Antibody side chains at the surface of a VRR-NUC domain

The chemical problem on this face of the VRR-NUC domain-containing protein from Bacteroidales is that greasy and charged groups sit side by side. Aromatic and aliphatic residues on its strands and helices lie among lysines, arginines and glutamates, so an antibody Fv covering one kind has to accommodate the other. All structures and binding outcomes here are computed, not measured at the bench.

Target: MAELESKIQARIIKRLEAQGYYVVKLILTNKNGIPDLLILKNGKAFFVEVKRPGEKPRPLQEYRMNELRELGFICEVWKE

Starting Fv: VH: EVQLVESGGGLVQPGGSLRLSCAASGYNLKTYAIHWVRQAPGKGLEWIGGINPVTGDAIFSPKFKGRFTISADTSKNTAYLQMNSLRAEDTAVYYCARASYTGSLLYWGQGTLVTVSS VL: DIQMTQSPSSLSASVGDRVTITCRASSSDIMTTIHWYQQKPGKAPKLLIYSADDLASGVPSRFSGSRSGTDFTLTISSLQPEDFATYYCQQFYREFRISTFGQGTKVEIK

A model of the two together, with the target as the first chain:
């Protein structure tokens, strides 16, 4: 049975925070499909969309990531 | 179809300079970073650096910082590698490659040979 | 500076053998990942595995990747004649967007 996305996300947040990153979970925003996590450190920001292994971001999520990339931000998809 | 074509290689004397071009087609250069990788004859791959085409920021392997610069002209869909103060050990095939958002290199050019010799 | 160790530097194997190649990343930092490439003489490298264990499009399923802590492994489950090549890992450190290639592993026919 594949692990729940919420458990993967929680583990990622914990590991990031343990390594000194400031992590903001994006729950309700004015931008539907925005990545799950905003990660901050040393004046830099990047976005992470969390997915279960084998799953891909939905079209709206890809659209949002591409908007952020065109603004110069790093956006990645993580499964672990 | 995504294609990358390097050009500008050739014979150059030690201490000389050379500018390589990486002409991109099949996609907009602004959407993905371009990385430069070289390979000396009979040797392994060596990452030189890359450029964020939106911000224009270049990142380099510490080995090459100061002698090489990377730039892009988005109106020509082309990235450049400027190499200065060339040495014999800079003799290599130089590749450009399109980096994914996790730094993997799916699309590579054919490479262009730079020979640094008296 | 990011450092990595790829092993072995070469190996001899027969068609049908299981082949394993290892890269040790410089840290277990969540910001580190590994990509794997195949290169044949006179050709540009070809991406095989990205992000430790994701198979690139068009790559046969006999290729797989895995990680355990700082150790990343490329496995060829049953070596084929076209798999005799040199293999490279690429460590990518997300925070600074810096890469380093391993030294390469030449896979030769026994």
């Amino acid at each position: 049975m594949a692990e729940l996305e919420s458990k993967i996300q929680a583990r990622i947040i914990k590991r990031l925070e343990a390594q000194g990153y400031y992590v903001v979970k994006l729950i309700l925003t004015n931008k539907n499909g925005i990545p799950d996590l905003l990660i901050l450190k040393n004046g830099k920001a990047f976005f992470v969309e969390v997915k279960r292994p084998g799953e891909k971001p939905r079209p709206l999520q890809e659209y949002r990531m591409n908007e952020l990339r065109e603004l110069g931000f790093i956006c990645e998809v993580w499964k672990e | 179809e995504v294609q990358l074509v390097e050009s500008g290689g050739g014979l150059v004397q030690p201490g000389g300079s050379l500018r390589l071009s990486c002409a991109a087609s099949g996609y907009n250069l602004k959407t993905y970073a371009i990385h430069w990788v070289r390979q000396a004859p009979g040797k392994g791959l060596e990452w030189i650096g890359g450029i964020n085409p939106v911000t224009g920021d270049a990142i380099f392997s510490p080995k090459f910082k100061g002698r090489f610069t990377i730039s892009a002209d988005t109106s020509k869909n082309t990235a450049y590698l400027q190499m200065n103060s060339l040495r014999a050990e800079d003799t290599a095939v130089y590749y450009c490659a399109r980096a994914s958002y996790t730094g993997s290199l799916l699309y590579w050019g054919q490479g262009t040979l730079v020979t640094v010799s008296s | 500076d990011i450092q990595m160790t790829q092993s072995p530097s070469s190996l001899s194997a027969s068609v049908g053998d299981r082949v394993t190649i290892t890269c040790r990343a410089s840290s277990s930092d969540i910001m580190t990942t590994i990509h794997w490439y195949q290169q044949k003489p006179g050709k540009a490298p070809k991406l095989l595995i990205y992000s430790a264990d994701d198979l690139a499009s068009g790559v046969p399923s006999r290729f797989s990747g895995s990680r355990s802590g700082t150790d990343f492994t490329l496995t060829i489950s049953s070596l084929q004649p076209e798999d005799f090549a040199t293999y490279y890992c690429q460590q990518f450190y997300r925070e600074f967007r810096i890469s380093t290639f391993g030294q390469g592993t030449k896979v030769e026919i026994k």

H: and L: mark the heavy and light chains, and residues without a prefix belong to the target. Numbering runs sequentially along each chain rather than following an antibody scheme.

In the starting model, L:I30 and L:M31 of CDR-L1 rest against a patch that includes L16, Y21, F46 and W78. In CDR-L3, L:R94 and L:R97 form salt bridges with E76, and L:E95 hydrogen-bonds to Y21. The heavy chain lies against R69, E70, G72 and E76.

1. The predicted effect of H:Y101→D on binding is favorable. The tyrosine in CDR-H3 simply leans on R69, whereas aspartate forms a salt bridge with it, hydrogen-bonds to the C75 backbone and sits against I74 and C75. A small carboxylate plausibly suits a spot offering both a positive charge and an accessible backbone. Nearby, H:K30 and H:T31 reach E70, and H:N52 bonds to the G72 backbone. This design becomes the current lead.

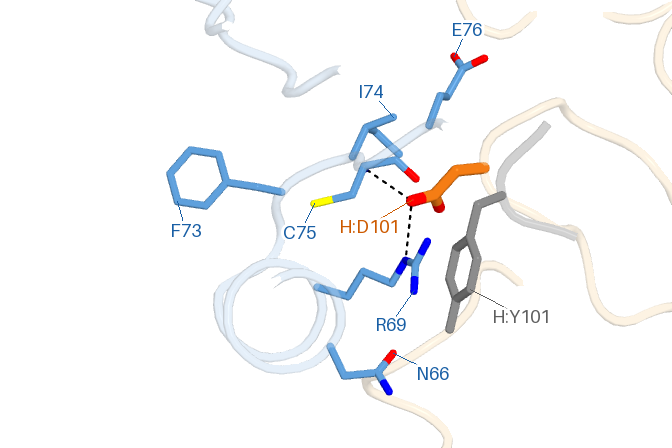
H:Y101→D with R69, I74 and C75, showing the old side chain in gray, the new one in orange and target residues in blue. These views use one predicted model apiece and draw its polar contacts as dashes; the discussion ignores those that don't recur across predictions.

2. For H:V54→R with H:D101→W, the affinity forecast is a steep decline from the current lead. Tryptophan still touches R69 but gives up the salt bridge and the bond to C75. In CDR-H2, arginine finds the E70 backbone while losing valine's contact with L71 and G72. Undoing the aspartate's polar contacts is a likely cost, though either swap could contribute.

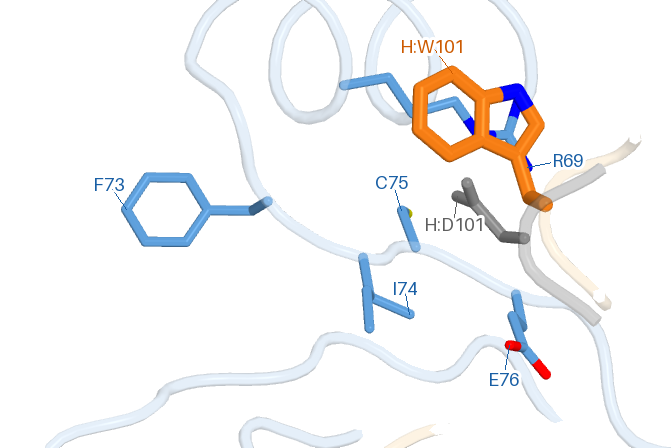
H:D101→W beside target residues R69, I74 and C75.

3. The thing to know about H:V54→I with L:I30→L is that the pair weakens the modelled interaction. Leucine keeps R15, L16 and W78 and adds I12 and E80, but its backbone no longer bonds to Q19. H:I54 loses L71, and the salt bridge from L:R97 to E76 disappears. Even these conservative changes of shape appear to alter how the loops sit.

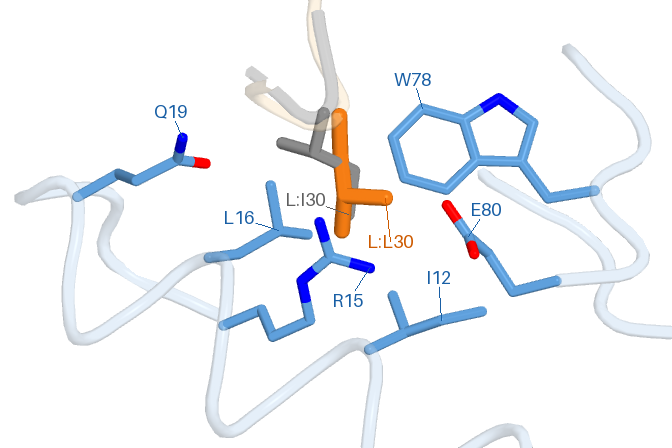
L:I30→L among I12, R15, L16, Q19, W78 and E80.

4. Given H:N28→S, H:N52→Y and L:R94→E, we would expect greatly diminished binding. The Fv cannot be placed reliably, so only the old contacts offer clues. H:N28 grazes E70, H:N52 bonds to the G72 backbone, and L:R94 lies against W78 while pairing with E76. Glutamate there would face another acid, a plausible penalty that this design does not isolate.

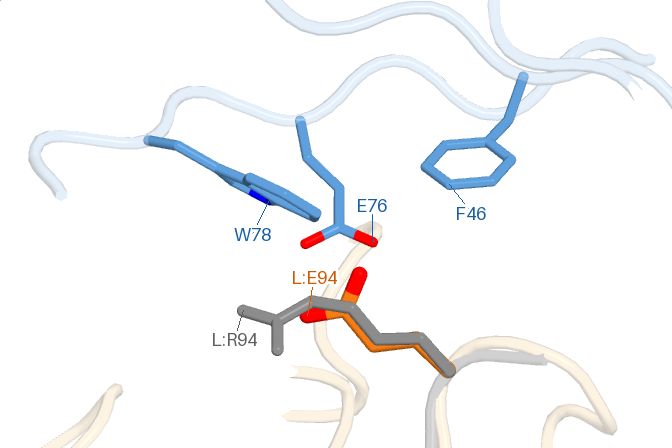
L:R94→E laid onto the earlier design's pose, with F46, E76 and W78.

5. In silico, L:D53→Y, L:E95→F and L:R97→Q together should raise affinity. The pose shifts, and L:95 trades a hydrogen bond to Y21 and a salt bridge with K41 for broad packing against Y21, I39, L40, K41, K44 and F46. Aromatic rings, aliphatic groups and lysine stems make reasonable company for phenylalanine. L:Q97 keeps I74 without the E76 salt bridge, L:53 in CDR-L2 loses its pairing with K79, and CDR-L1 gains hydrogen bonds to Q19 and Y21. All three swaps pass into the current lead.

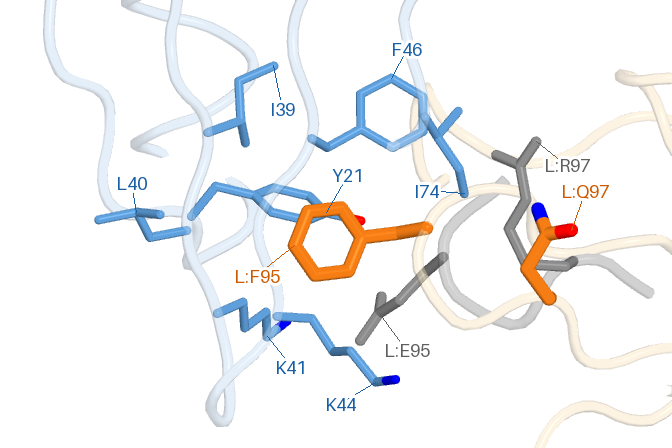
L:E95→F and L:R97→Q with Y21, I39, L40, K41, K44, F46 and I74.

6. The computed effect of H:G103→S with L:Y53→D on binding is roughly neutral. The new serine in CDR-H3 only brushes E76, and neither residue at L:53 holds a steady contact in this pose. CDR-H1 gains contacts with E70 while CDR-L1 loses bonds to Q19 and Y21, perhaps an even trade. Neither swap is kept.

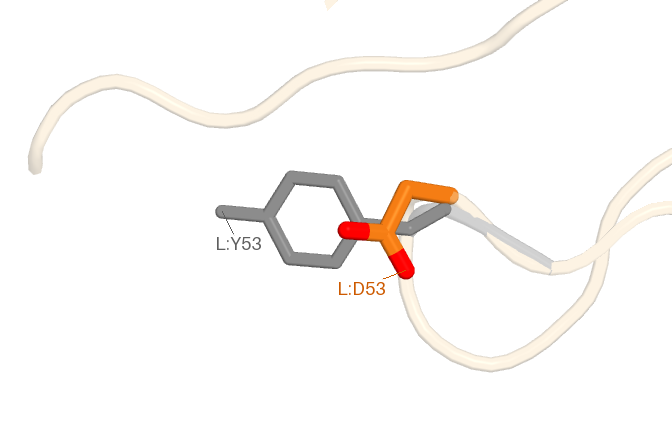
L:Y53→D with the old binder laid onto the new pose and no target residue near enough to draw.

7. For L:D29→H, L:F96→N and L:Q97→W, predicted affinity falls far below that of the current lead. No dependable pose emerges. The swaps remove an aspartate that bonds to Y21 and a ring that covers K41, N42 and K44, and they put a much bulkier residue beside I74. Any of these could matter.

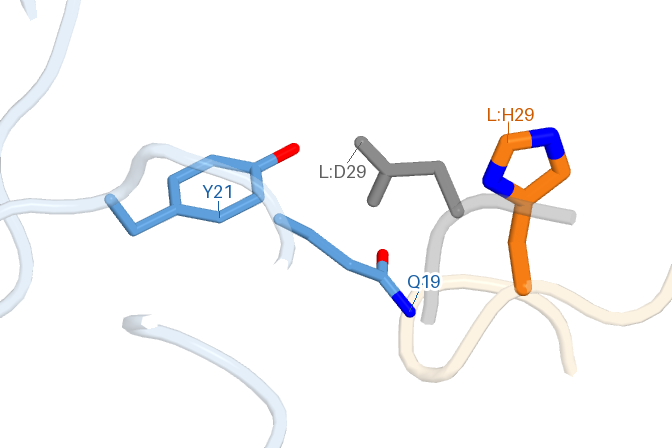
L:D29→H near target residues Q19 and Y21.

8. The point about H:G103→S alone is that it leaves the predicted interaction about where it was. Glycine has no steady contact, and serine again hardly reaches E76. Heavy-chain gains at R69 and E70 come with light-chain losses at Q19 and Y21. The hydroxyl seems to add little, and comparison with design 6 suggests that L:Y53→D is close to neutral too. The current lead stands.

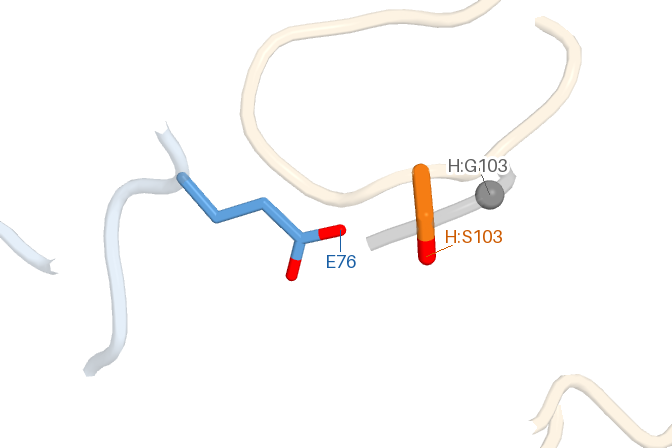
H:G103→S beside E76, with the old binder laid onto the new pose.

9. Given H:T102→S, L:R94→L and L:F95→E, the expectation is much weaker binding. Serine gains a hydrogen bond to E76 where threonine has no lasting contact, but leucine can only lie against that acid without pairing with it. L:E95 makes hydrogen bonds to Y21, N42 and K44 while abandoning I39, L40 and K41. The new polar contacts apparently cannot repay what CDR-L3 loses.

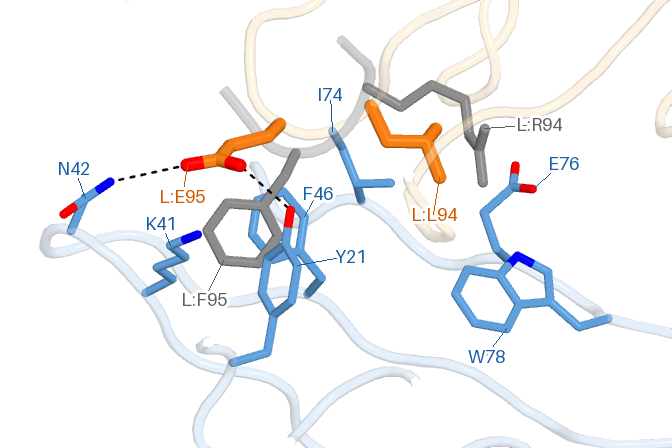
L:F95→E and L:R94→L with Y21, N42, F46 and E76.

10. In silico, L:F95→E by itself should lower affinity sharply. Glutamate bonds to Y21 and N42, but its packing shrinks to Y21 alone. The pose shifts, and L:S28 and L:D29 lose their hydrogen bonds. This reversal isolates one swap from design 5 and shows that the current lead depends on the phenylalanine, probably because it buries nonpolar surface without the cost of stripping water from a charge.

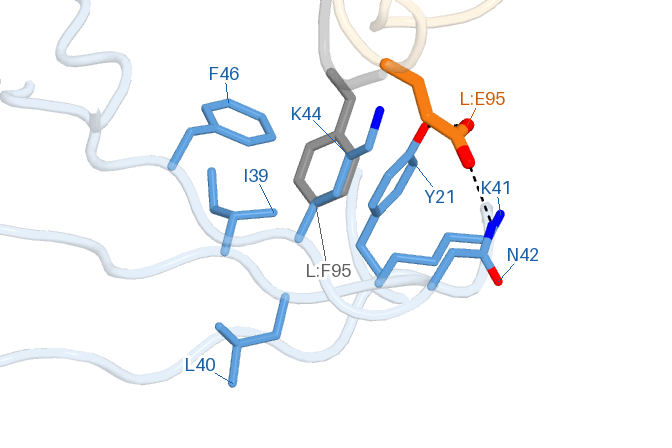
L:F95→E among Y21, I39, L40, K41, N42, K44 and F46.

11. The effect of L:Y93→N, L:R94→L and L:F95→E on predicted binding is detrimental. In a shifted pose, L:93 lets go of Y21, L:94 loses its salt bridge, and L:95 gives up most of its packing, while CDR-L1 picks up contacts with L16 and Q19. The decline is milder than with L:F95→E alone, so the other swaps may compensate in part.

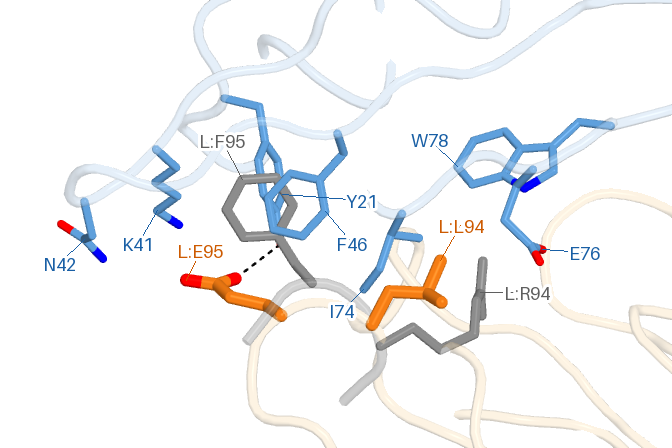
L:F95→E and L:R94→L with Y21, F46, I74 and E76.

12. For L:S28→H, L:D29→L and L:R94→F, the affinity estimate is a large drop from the current lead. The pose moves, and both altered CDR-L1 residues disengage, losing their bonds to Q19 and Y21. L:F94 lies against F46, V48, I74 and E76 but cannot offset the glutamate's charge. Extra hydrophobic contact seems a poor substitute for this set of polar interactions.

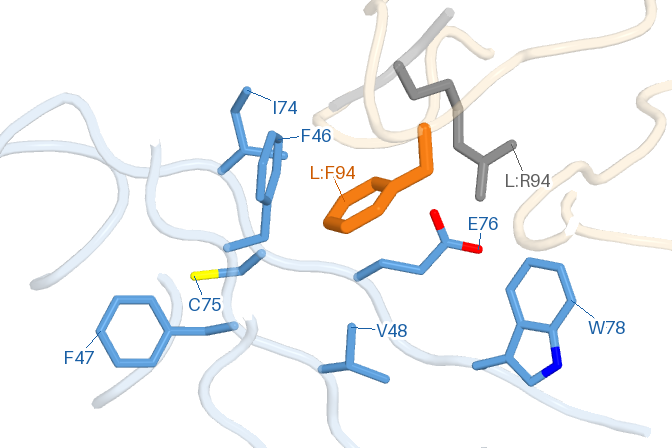
L:R94→F with F46, V48, I74, E76 and W78.

13. What to know about L:T33→V is that the modelled interaction is essentially unchanged. The swap replaces a hydroxyl with a methyl in CDR-L1 and keeps the branched shape. Neither residue holds on to the target, which fits the indifference. Threonine stays.

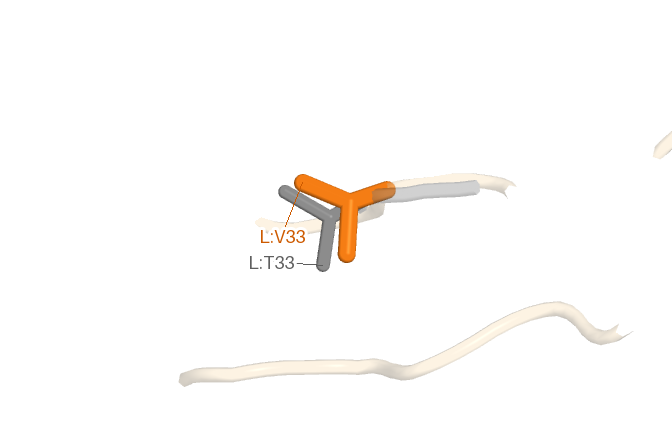
L:T33→V, with no target residue close enough to show.

14. Given L:F95→E with L:Q97→M, we would expect binding to be severely diminished. Methionine touches I74 just as glutamine does. Glutamate bonds to Y21 and recovers its salt bridge with K41, but the ring's broad packing goes, along with CDR-L1 bonds to Q19 and Y21. Design 10 suggests that losing the phenylalanine is explanation enough, and here even a complementary charge does not make up for it.

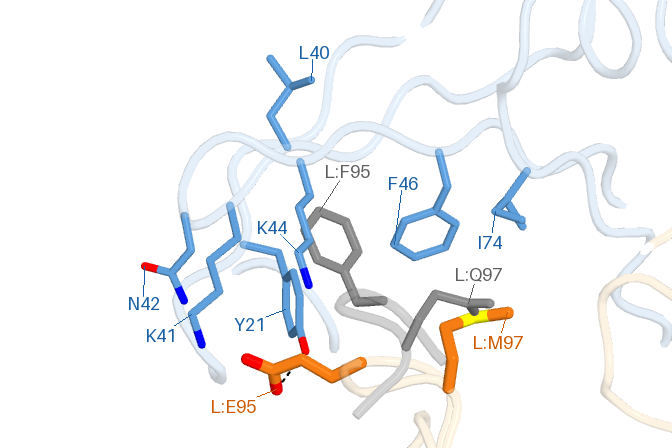
L:F95→E and L:Q97→M with Y21, K41, F46 and I74.

15. In silico, L:D29→N with L:F95→P should reduce affinity greatly. The complex is too uncertain for new contacts to be read. Proline lacks phenylalanine's reach and constrains the loop backbone, while asparagine changes a hydrogen-bonding partner of Y21. The lost ring is the natural suspect, although the two swaps are not separated.

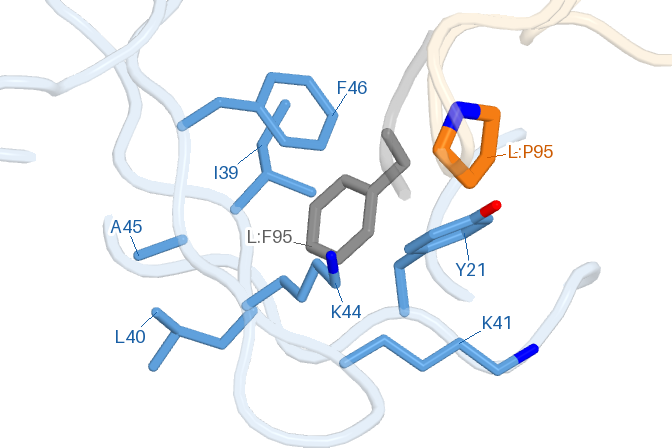
L:F95→P with Y21, I39, L40, K41, K44 and F46.

16. The predicted effect of H:D101→N, L:I30→F and L:R94→A is strongly unfavorable, with no trustworthy placement of the Fv. In the current lead, H:D101 merely grazes E76, so the light-chain swaps look more consequential. Alanine removes the charge that pairs with E76, and phenylalanine may crowd the space that isoleucine fills beside R15, L16 and W78.

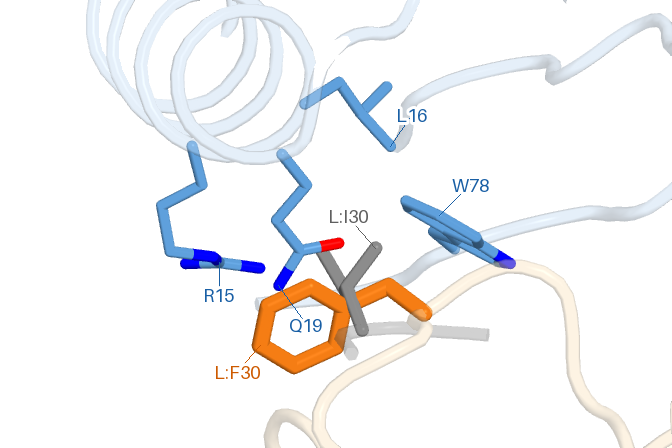
L:I30→F with R15, L16, Q19 and W78.

17. For L:F96→L, computed affinity declines from the current lead. Phenylalanine lies across K41, N42 and K44, whereas leucine scarcely reaches K44. H:D101 regains its salt bridge with R69 and L:R94 touches F46, but neither rescues the design. A broad, flat ring probably covers this turn and its lysine stems better than a branched aliphatic group can.

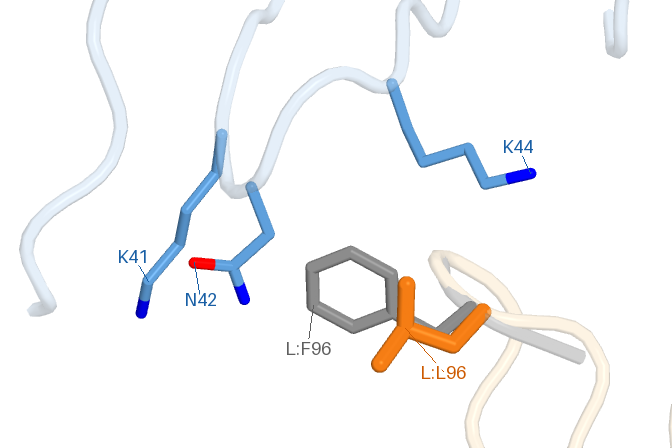
L:F96→L beside K41, N42 and K44.

18. The thing to know about L:Y53→D with L:Y93→D is that the pair strengthens the predicted interaction. The contacts do not explain why: neither aspartate engages the target steadily, and L:Y93 gives up its hydrogen bond and packing with Y21. Since L:Y53→D looks neutral in designs 6 and 8 taken together, the CDR-L3 swap is the likelier contributor, though it is not tested alone. Both are carried forward.

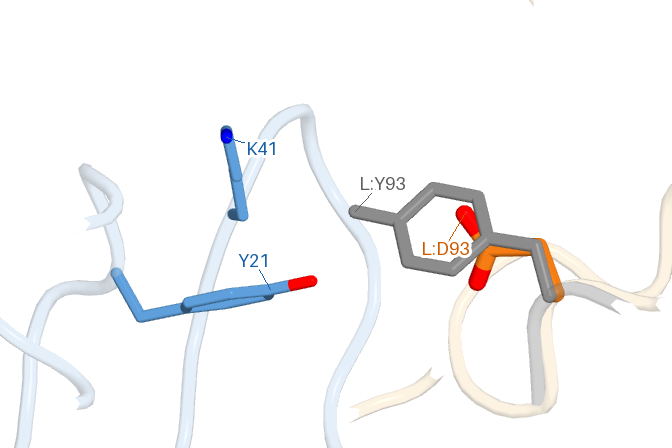
L:Y93→D near target residues Y21 and K41.

Design 18 is the best overall, with a confidently modelled interface and predicted binding far better than that of the starting Fv. It carries H:Y101→D, L:Y93→D, L:E95→F and L:R97→Q, and L:53 is back to its original aspartate.

Final Fv: VH: EVQLVESGGGLVQPGGSLRLSCAASGYNLKTYAIHWVRQAPGKGLEWIGGINPVTGDAIFSPKFKGRFTISADTSKNTAYLQMNSLRAEDTAVYYCARASDTGSLLYWGQGTLVTVSS VL: DIQMTQSPSSLSASVGDRVTITCRASSSDIMTTIHWYQQKPGKAPKLLIYSADDLASGVPSRFSGSRSGTDFTLTISSLQPEDFATYYCQQFDRFFQISTFGQGTKVEIK

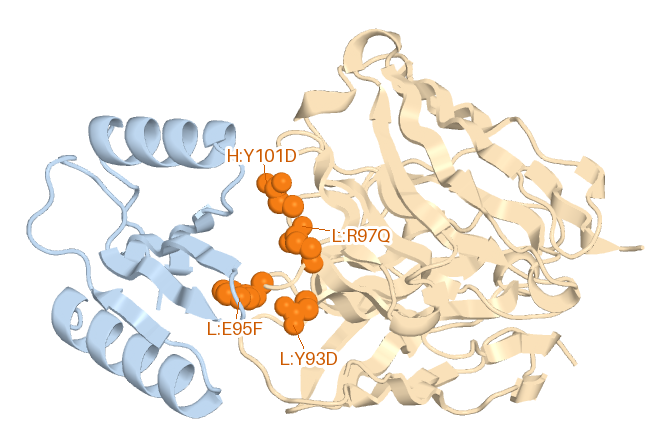
The whole final complex, with the target pale blue, the binder pale orange and side chains that differ from the start as orange spheres.

The predictions favor an interface carried mostly by CDR-L3 and CDR-L1. The clearest preferences are for phenylalanine at L:95, nestled among Y21, I39, F46 and the neighboring lysines, and another at L:96, across K41, N42 and K44. Single swaps support both. Beside them, the favored design has arginine at L:94 paired with E76 and glutamine at L:97 against I74. Every design replacing that arginine fares worse, although each also has other swaps.

In CDR-L1, the favored arrangement keeps the nonpolar L:I30 and L:M31 against W78, backbone hydrogen bonds from L:S28 and L:I30 to Q19, and L:D29 bonded to Y21. The heavy chain contributes H:V54 against G72. Aspartate at H:101 is preferred to tyrosine in the early pose, though its salt bridge with R69 is absent from the final interface. Aspartate also appears to suit L:93, for no evident structural reason, while the swaps tried at H:103 and L:33 make little difference.

The predictions argue against glutamate at L:95, even when it finds polar partners, and against trimming L:96 to leucine. With less certainty, they also discourage removing the positive charge facing E76, reshaping L:I30 and disturbing the CDR-L1 residues that bond to Q19 and Y21.